Student: The target is a putative structural protein: MATPLTEIYDSFLSKVTDYSFLKLNEEGVLEEVLFKHLRASIVRFTNCTKELLVDEASQSFTLDLDPFEIEMLATLMTLSYVSGKILNVKNTEQILSDKDYKIYSTANFLSQLIALKQELQSESSHLMNAYSLKIGLEELK

The starting nanobody, numbered sequentially along its chain, is: EVQLVESGGGVVQPGGSLRLSCVASRIGPLSNLMAWYRQTPGNQRDWLATIFRNGQAAYADSVKGRFTVSRDNAKNTVYLQMNSLRPEDTALYYCRDQVRKYWGQGTLVTVSS

The two are predicted to dock like this:
Amino acid sequence: MATPLTEIYDSFLSKVTDYSFLKLNEEGVLEEVLFKHLRASIVRFTNCTKELLVDEASQSFTLDLDPFEIEMLATLMTLSYVSGKILNVKNTEQILSDKDYKIYSTANFLSQLIALKQELQSESSHLMNAYSLKIGLEELK
Amino acid sequence: EVQLVESGGGVVQPGGSLRLSCVASRIGPLSNLMAWYRQTPGNQRDWLATIFRNGQAAYADSVKGRFTVSRDNAKNTVYLQMNSLRPEDTALYYCRDQVRKYWGQGTLVTVSS
């Protein structure tokens, strides 16, 4: 049974509580934003043993994904999401502001995002290694 | 095909309370974005509230403070507690899975003296 994209999206949305997604959904563009992150995740899931092909007509993968593969994609989507937020913060400019207060507040938020990204990269590496081990153990059967 | 089933609608006097339930009967766990909407004749469905899997919620201004959404993930059920009901709350109330885009069939709430 082919896995619907919404199964990956739901897993991702469980990891990120972002109220702006409600507005994106109302505007009819949430799926575009989610699919962008999913495409990034597919590229990064380099040790997946299945072809990760999407059928756009059915909005599903062509193959059935197991829970581990779904979790891996959702974790990588979260990494993509956080990386985008870091880039947006780094590109923000201030022209006429209370620079000391503004700089401190921005730096603190950026530091928190970078720490979160590092945790997600560690988690994704752990999951990628665990996936390889899982596949290797199944081959010994 | 109906995959969400609402219940708990009925007739209540102004100022009264009702609790609506929505149960997922044939699909996996409720999604992270479960919502309530309502519809009056001749109008589009209006969003009322959304609840995340972690229990955090957002509300439309028209019901904030009067309505409370909650969920029991173990029972695959979402609730809408409606207090201080007004005649303008009379509508067909729908549950929606906002991730998978499923609707329930609706449950009618009538507020009249």
């Amino acid at each position: 049974m082919a896995t619907p994209l919404t199964e990956i999206y739901d897993s991702f949305l469980s990891k990120v509580t972002d109220y702006s997604f409600l507005k994106l959904n109302e505007e009819g563009v949430l799926e575009e934003v989610l699919f962008k992150h999913l495409r990034a995740s597919i590229v990064r899931f380099t040790n997946c043993t299945k072809e990760l092909l999407v059928d756009e007509a059915s909005q599903s993968f062509t193959l059935d994904l197991d829970p581990f593969e779904i979790e891996m994609l959702a974790t990588l989507m979260t990494l993509s999401y956080v990386s985008g937020k870091i880039l947006n913060v780094k590109n923000t400019e201030q022209i006429l502001s209370d620079k000391d207060y503004k700089i401190y507040s921005t730096a603190n938020f950026l530091s928190q995002l970078i720490a979160l990204k590092q945790e997600l990269q560690s988690e994704s590496s752990h999951l990628m290694n665990a996936y390889s081990l899982k596949i290797g153990l199944e081959e010994l059967k | 095909e109906v995959q969400l089933v609402e219940s708990g609608g009925g007739v209540v006097q102004p100022g009264g309370s009702l609790r609506l339930s929505c149960v997922a009967s044939r699909i996996g766990p409720l999604s992270n974005l479960m919502a309530w909407y309502r519809q009056t004749p001749g109008n589009q469905r209006d969003w009322l509230a959304t609840i995340f899997r972690n229990g955090q919620a957002a509300y439309a201004d028209s019901v904030k403070g009067r309505f409370t959404v909650s969920r029991d993930n173990a029972k695959n059920t979402v609730y809408l507690q409606m207090n201080s009901l007004r005649p303008e709350d009379t509508a067909l109330y729908y549950c929606r899975d906002q991730v998978r885009k499923y609707w329930g069939q609706g449950t009618l709430v009538t507020v009249s003296s």

Tutor: Every structure and change in binding here comes from a computer model, not from an experiment.

Student: What does the first step do, with N32H in the binder's CDR1 and R53N in CDR2?

Tutor: Predicted binding is weaker. H32 still hydrogen-bonds to the target's D10 and packs more broadly, against D10, L13 and S14. But N53 gives up the arginine's salt bridge to D10 and finds no lasting partner. Neither mutation can be blamed separately, and the starting design remains the template, our best so far.

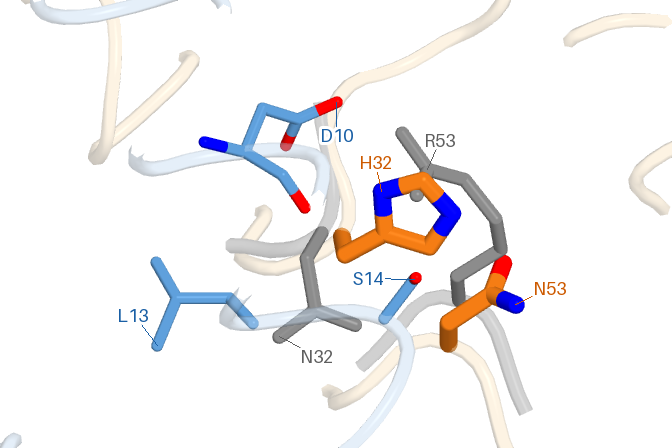
N32H and R53N beside target D10, L13 and S14, with old side chains gray, new ones orange and target residues blue. These views use one predicted model apiece and draw its polar contacts as dashes; the discussion ignores those that don't recur across predictions.

Student: What about L33F in CDR1, with F52L and R53K in CDR2?

Tutor: That variant is predicted to bind much worse, and the model cannot place it reliably. In the template, F52 lies against the target's T17, Y19 and L22, while L33 only grazes L13 and L22. Losing the ring at 52 or adding bulk at 33 could spoil that fit.

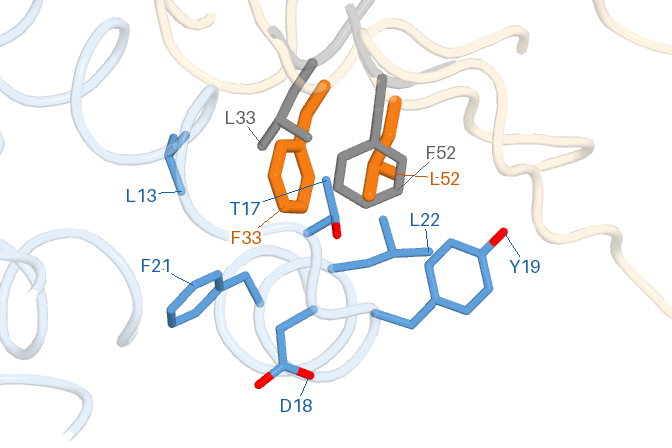
L33F and F52L with target L13, T17, Y19 and L22.

Student: And S31L and L33K in CDR1, together with F52V?

Tutor: Predicted binding is far weaker, again with no trustworthy arrangement. S31 had only brushed the target's D10. Valine shortens the side chain at 52, and lysine brings a charge near the target's leucines; either might be costly.

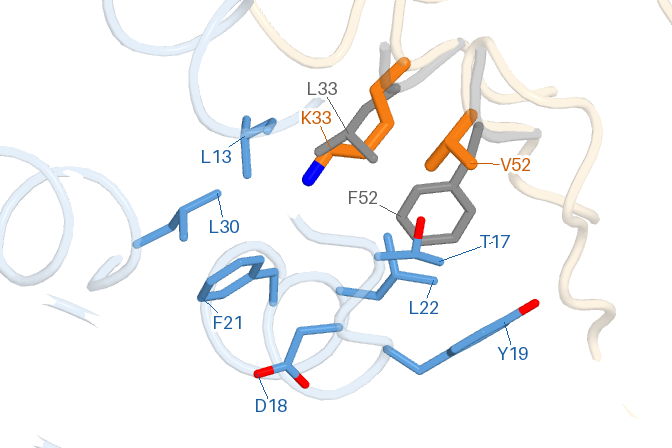
F52V and L33K, overlaid on the template's pose, with target L13, Y19 and L22.

Student: Suppose the step is F52A and Q56L, both in CDR2.

Tutor: It is predicted to bind worse, and its position on the target is uncertain. Alanine removes the ring at 52. Q56 had only skimmed the target's T17 and Y19, and a greasier residue there evidently does not make up the difference.

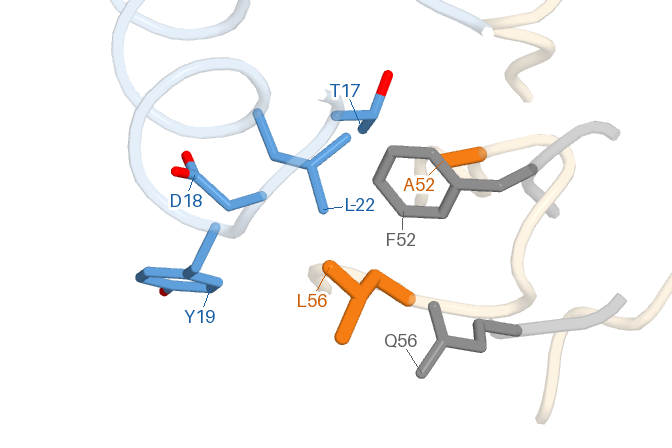
F52A and Q56L near target T17, Y19 and L22.

Student: How does N32H fare when paired with Q56R?

Tutor: Predicted binding is about the same. H32 preserves the asparagine's hydrogen bonds to the target's D10 and L13 and also touches S14. R56 rests on target Y19 and forms a salt bridge with target D100. The added contacts bring no clear benefit, so the template stays.

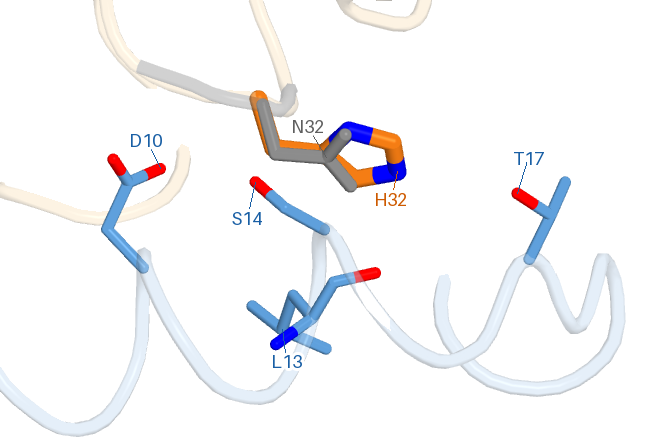
N32H with target D10, L13, S14 and T17.

Student: What happens with N32G and F52H?

Tutor: The design is predicted to bind far worse, with no dependable pose. Glycine removes the side chain that met the target's L13, and histidine puts a smaller, more polar ring against Y19 and L22. Both are plausible costs.

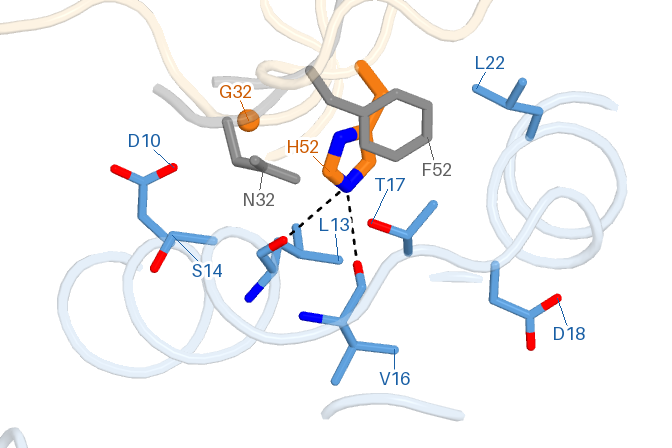
F52H and N32G with target D10, L13, T17 and L22.

Student: What does R53K do by itself?

Tutor: It leaves predicted binding essentially unchanged. Lysine keeps the positive charge but loses the salt bridge to the target's D10, and the binder's N32 loses its hydrogen bond to the backbone of L13. I infer that this salt bridge matters little. The template keeps R53.

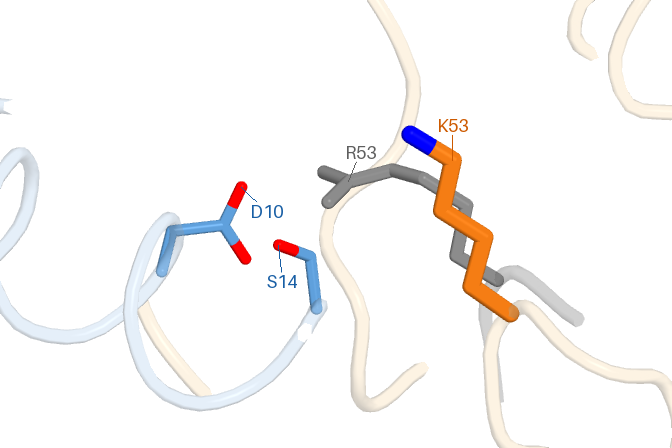
R53K near target D10 and S14.

Student: And F52A by itself?

Tutor: Predicted binding becomes much weaker, and no convincing complex emerges. This isolates the phenylalanine: a methyl group presumably cannot cover the surface formed by the target's T17, Y19 and L22. Losing the ring may also account for much of the earlier trouble with mutations at 52.

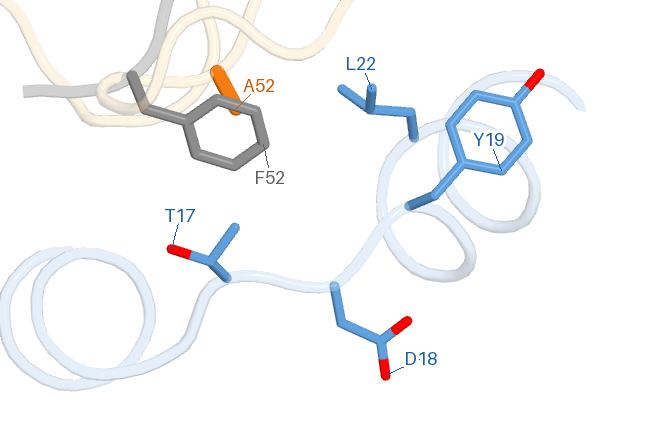
F52A with target T17, D18, Y19 and L22.

Student: Next, what about R53N and Q56R, with Q98E in CDR3?

Tutor: This combination is predicted to bind better and becomes the template. N53 trades the salt bridge for packing on the target's S14 and hydrogen bonds to T17 and the S14 backbone. R56 lies on Y19, and E98 hydrogen-bonds to N25, which the glutamine hardly reached. The binder's N32 also shifts its hydrogen bonding from L13 toward D10, and F52 picks up D18.

Student: Can we tell which mutation is responsible?

Tutor: No. Q98E is the only one we have not met before, but N53 also behaves differently than it did beside H32, so context matters.

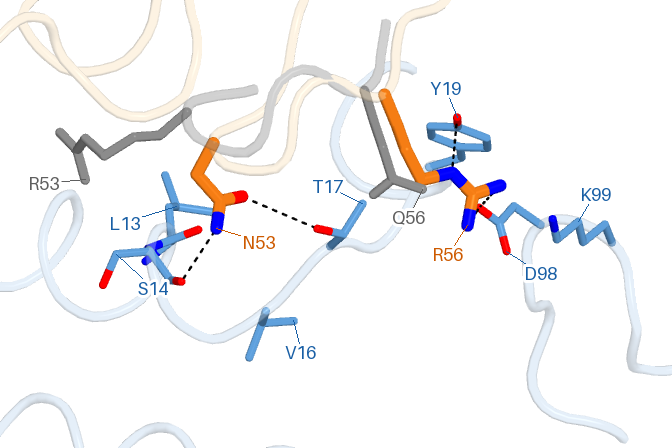
R53N and Q56R with target S14, T17 and Y19.

Student: From that template, how do N32Y and N53H do?

Tutor: Predicted binding is much weaker. Y32 still packs on the target's D10, L13 and S14, but only its backbone now hydrogen-bonds to D10. H53 bonds to the backbone of L13 and S14 while losing T17, and the binder's S31 gains a bond to D10. These rings may suit the spot less well than the compact amides did.

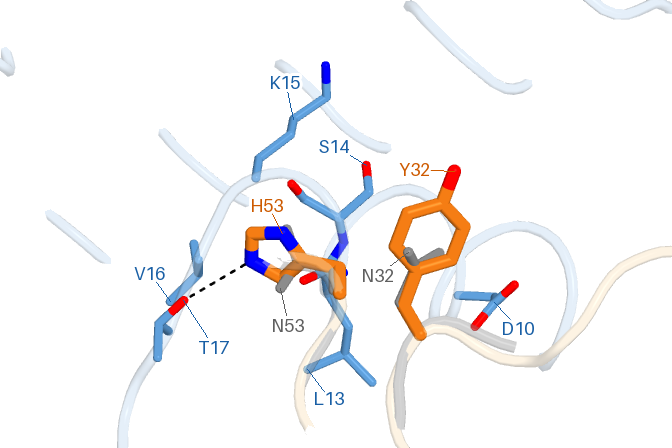
N32Y and N53H with target D10, L13, S14 and T17.

Student: What about L30F in CDR1, plus F52Y?

Tutor: The pair is predicted to bind worse. Position 30 stays marginal, just brushing the target's D10. Y52 keeps T17 and L22 but exchanges D18 and Y19 for F21. Some packing appears elsewhere, yet the binder's N54 and K101 lose their hydrogen bonds to target T17 and N25. The added hydroxyl may be nudging the whole interface.

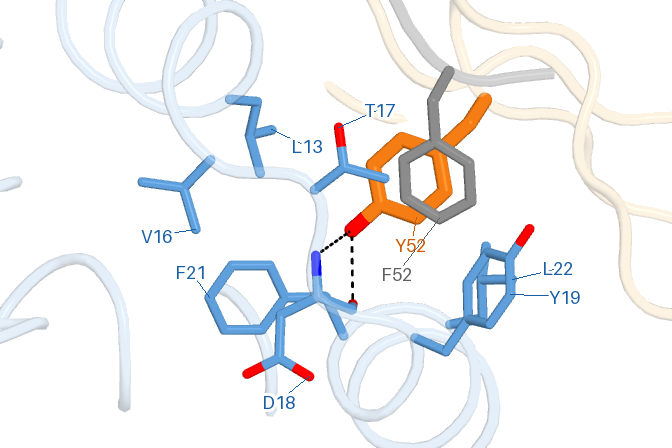
F52Y among target T17, Y19, F21 and L22.

Student: And L30Q, with T50D and R56E in CDR2?

Tutor: Predicted binding is far weaker, and the model finds no reliable fit. T50 had packed on the target's L22, and R56 on Y19. Putting carboxylates against those largely nonpolar side chains is probably unfavorable, especially on an acidic target, though the mutations are not tested apart.

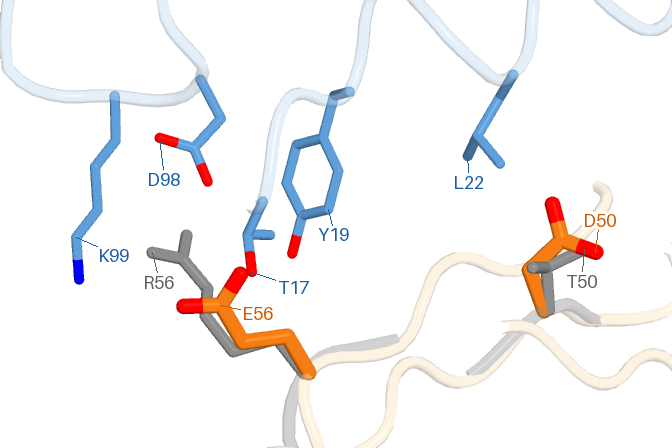
R56E and T50D, overlaid on the template's pose, with target T17, Y19 and L22.

Student: What comes of P29S in CDR1, together with R56A?

Tutor: Predicted binding is stronger, and both mutations enter the template. Position 29 has no persistent contact with the target before or after, and A56 still touches Y19, so a long, charged side chain seems unnecessary there. The contacts do not explain the gain.

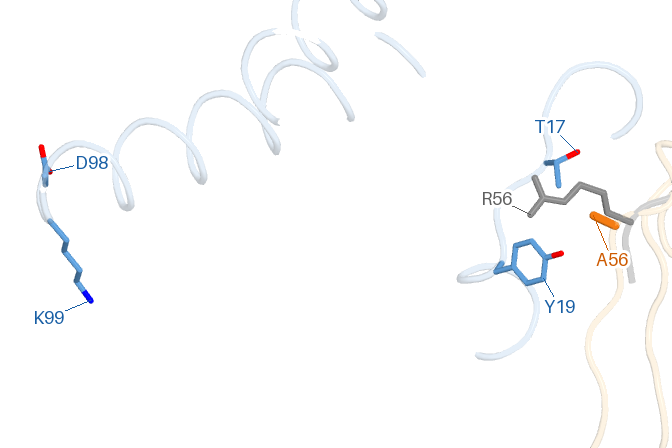
R56A near target T17, Y19, D98 and K99.

Student: What if the only mutation is N32T?

Tutor: The design is predicted to bind better, so T32 is carried forward. It keeps the hydrogen bonds to the target's D10 and the packing on L13 and S14. The binder's L33 now settles against L22, although a little packing on D10 and D18 is lost. Threonine offers a hydroxyl and a methyl group in a small space, which may suit a site where an acid adjoins a leucine.

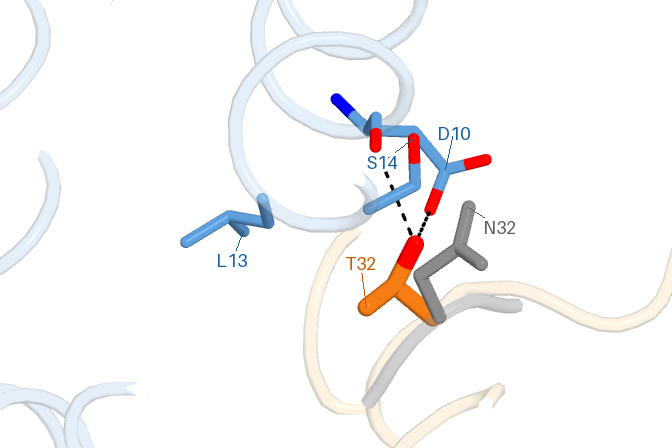
N32T with target D10, L13 and S14.

Student: How about A57G in CDR2?

Tutor: Predicted binding hardly changes. The alanine only grazed the target's Y19, whereas glycine hydrogen-bonds to it through the backbone. Extra flexibility might offset that bond. The template keeps A57.

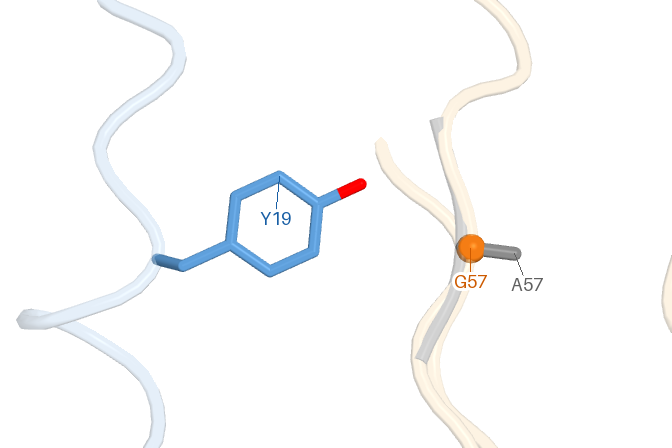
A57G beside target Y19.

Student: And N54D, in the same loop?

Tutor: It is predicted to bind far worse. The hydrogen bond to the target's T17 survives, but the binder's L33 and A58 lose their packing on L22 and Y19. Aspartate is nearly the same shape as asparagine, so charge is the likely cause, perhaps because T17 neighbors the acidic D18.

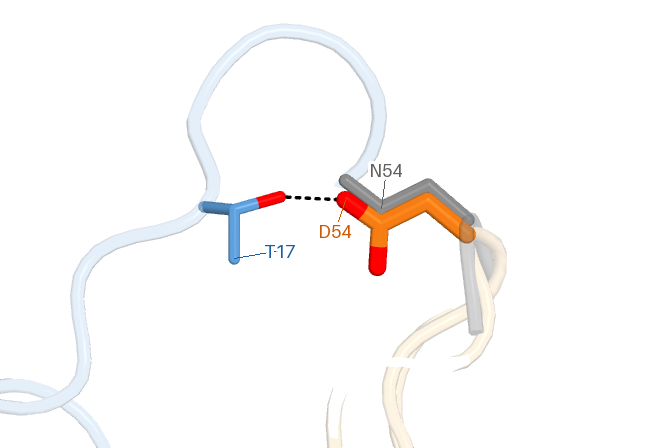
N54D beside target T17.

Student: What does S31R do in combination with E98D?

Tutor: Predicted binding ends up much weaker. R31 forms salt bridges with the target's E7 and D10, and D98 still hydrogen-bonds to N25. However, the binder's R100 loses its own bridge to D10, T32 lets go of S14, and L33 moves from L22 to L13. The new arginine may compete for acids that already have a partner, though the shorter side chain at 98 could also contribute.

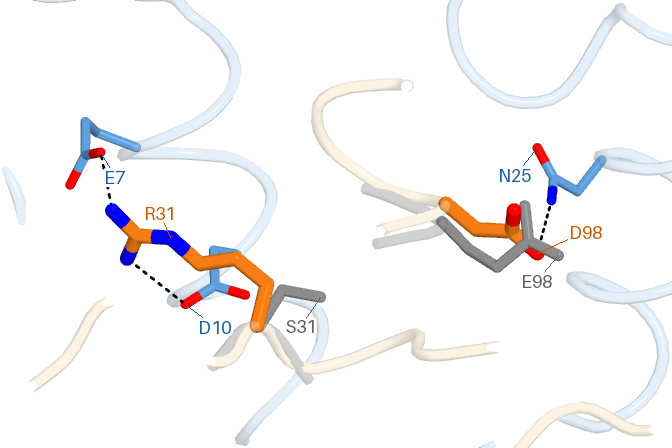
S31R and E98D with target E7, D10 and N25.

Student: What about S31G, F52Y and N54Q?

Tutor: That variant is predicted to bind worse. G31 stays peripheral. Y52 hydrogen-bonds to the target's backbone at L13 and V16 and packs on Y19, F21 and L22, while Q54 touches T17 without the former hydrogen bond. The binder's K101 again loses N25, and its D97 comes close to the like-charged target D10. As before, tyrosine at 52 accompanies a rearranged interface, though it is never tested alone.

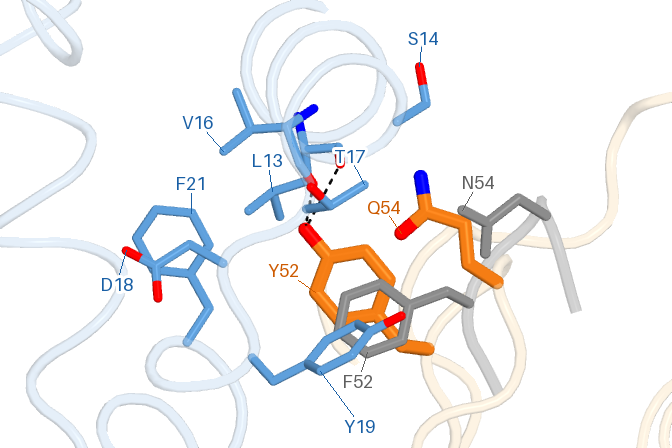
F52Y and N54Q with target L13, V16, T17, Y19 and F21.

Student: Which design is best overall?

Tutor: The template from the N32T step, carrying P29S, N32T, R53N, Q56A and Q98E. It is predicted to bind far better than the starting design, and its modelled interface is confident.

Its sequence is: EVQLVESGGGVVQPGGSLRLSCVASRIGSLSTLMAWYRQTPGNQRDWLATIFNNGAAAYADSVKGRFTVSRDNAKNTVYLQMNSLRPEDTALYYCRDEVRKYWGQGTLVTVSS

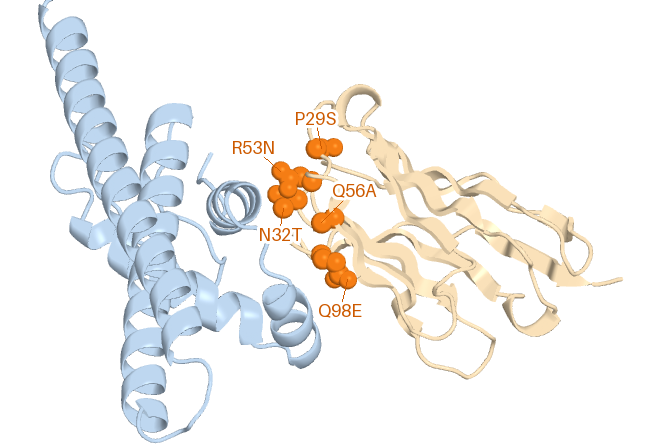
The whole final complex, with the target pale blue, the binder pale orange and side chains that differ from the start as orange spheres.

Student: So what does this target want from a binder?

Tutor: The predictions favor phenylalanine at binder position 52, covering the target's T17, Y19 and L22, with L33, T50 and A58 packing around it. They favor compact, neutral, polar residues nearby: T32 against target D10, L13 and S14, and N54 bonding to T17. N53 against S14 and a small residue at 56 also fit, though both arrive with other mutations.

In the binder's CDR3, V99 packs on target T6 and D10, R100 pairs with E7 and D10, E98 bonds to N25, and K101 meets N25 and E31. Positions 99 to 101 are never mutated, so their importance is inferred from contacts alone.

The clearest things to avoid are stripping the ring from 52 and placing an acid at 54. With less certainty, the predictions also disfavor other replacements at 52, acids at 50 and 56, tyrosine at 32 and arginine at 31. On this target, a new salt bridge or hydrogen bond does not ensure stronger predicted binding, particularly when existing contacts are lost along the way.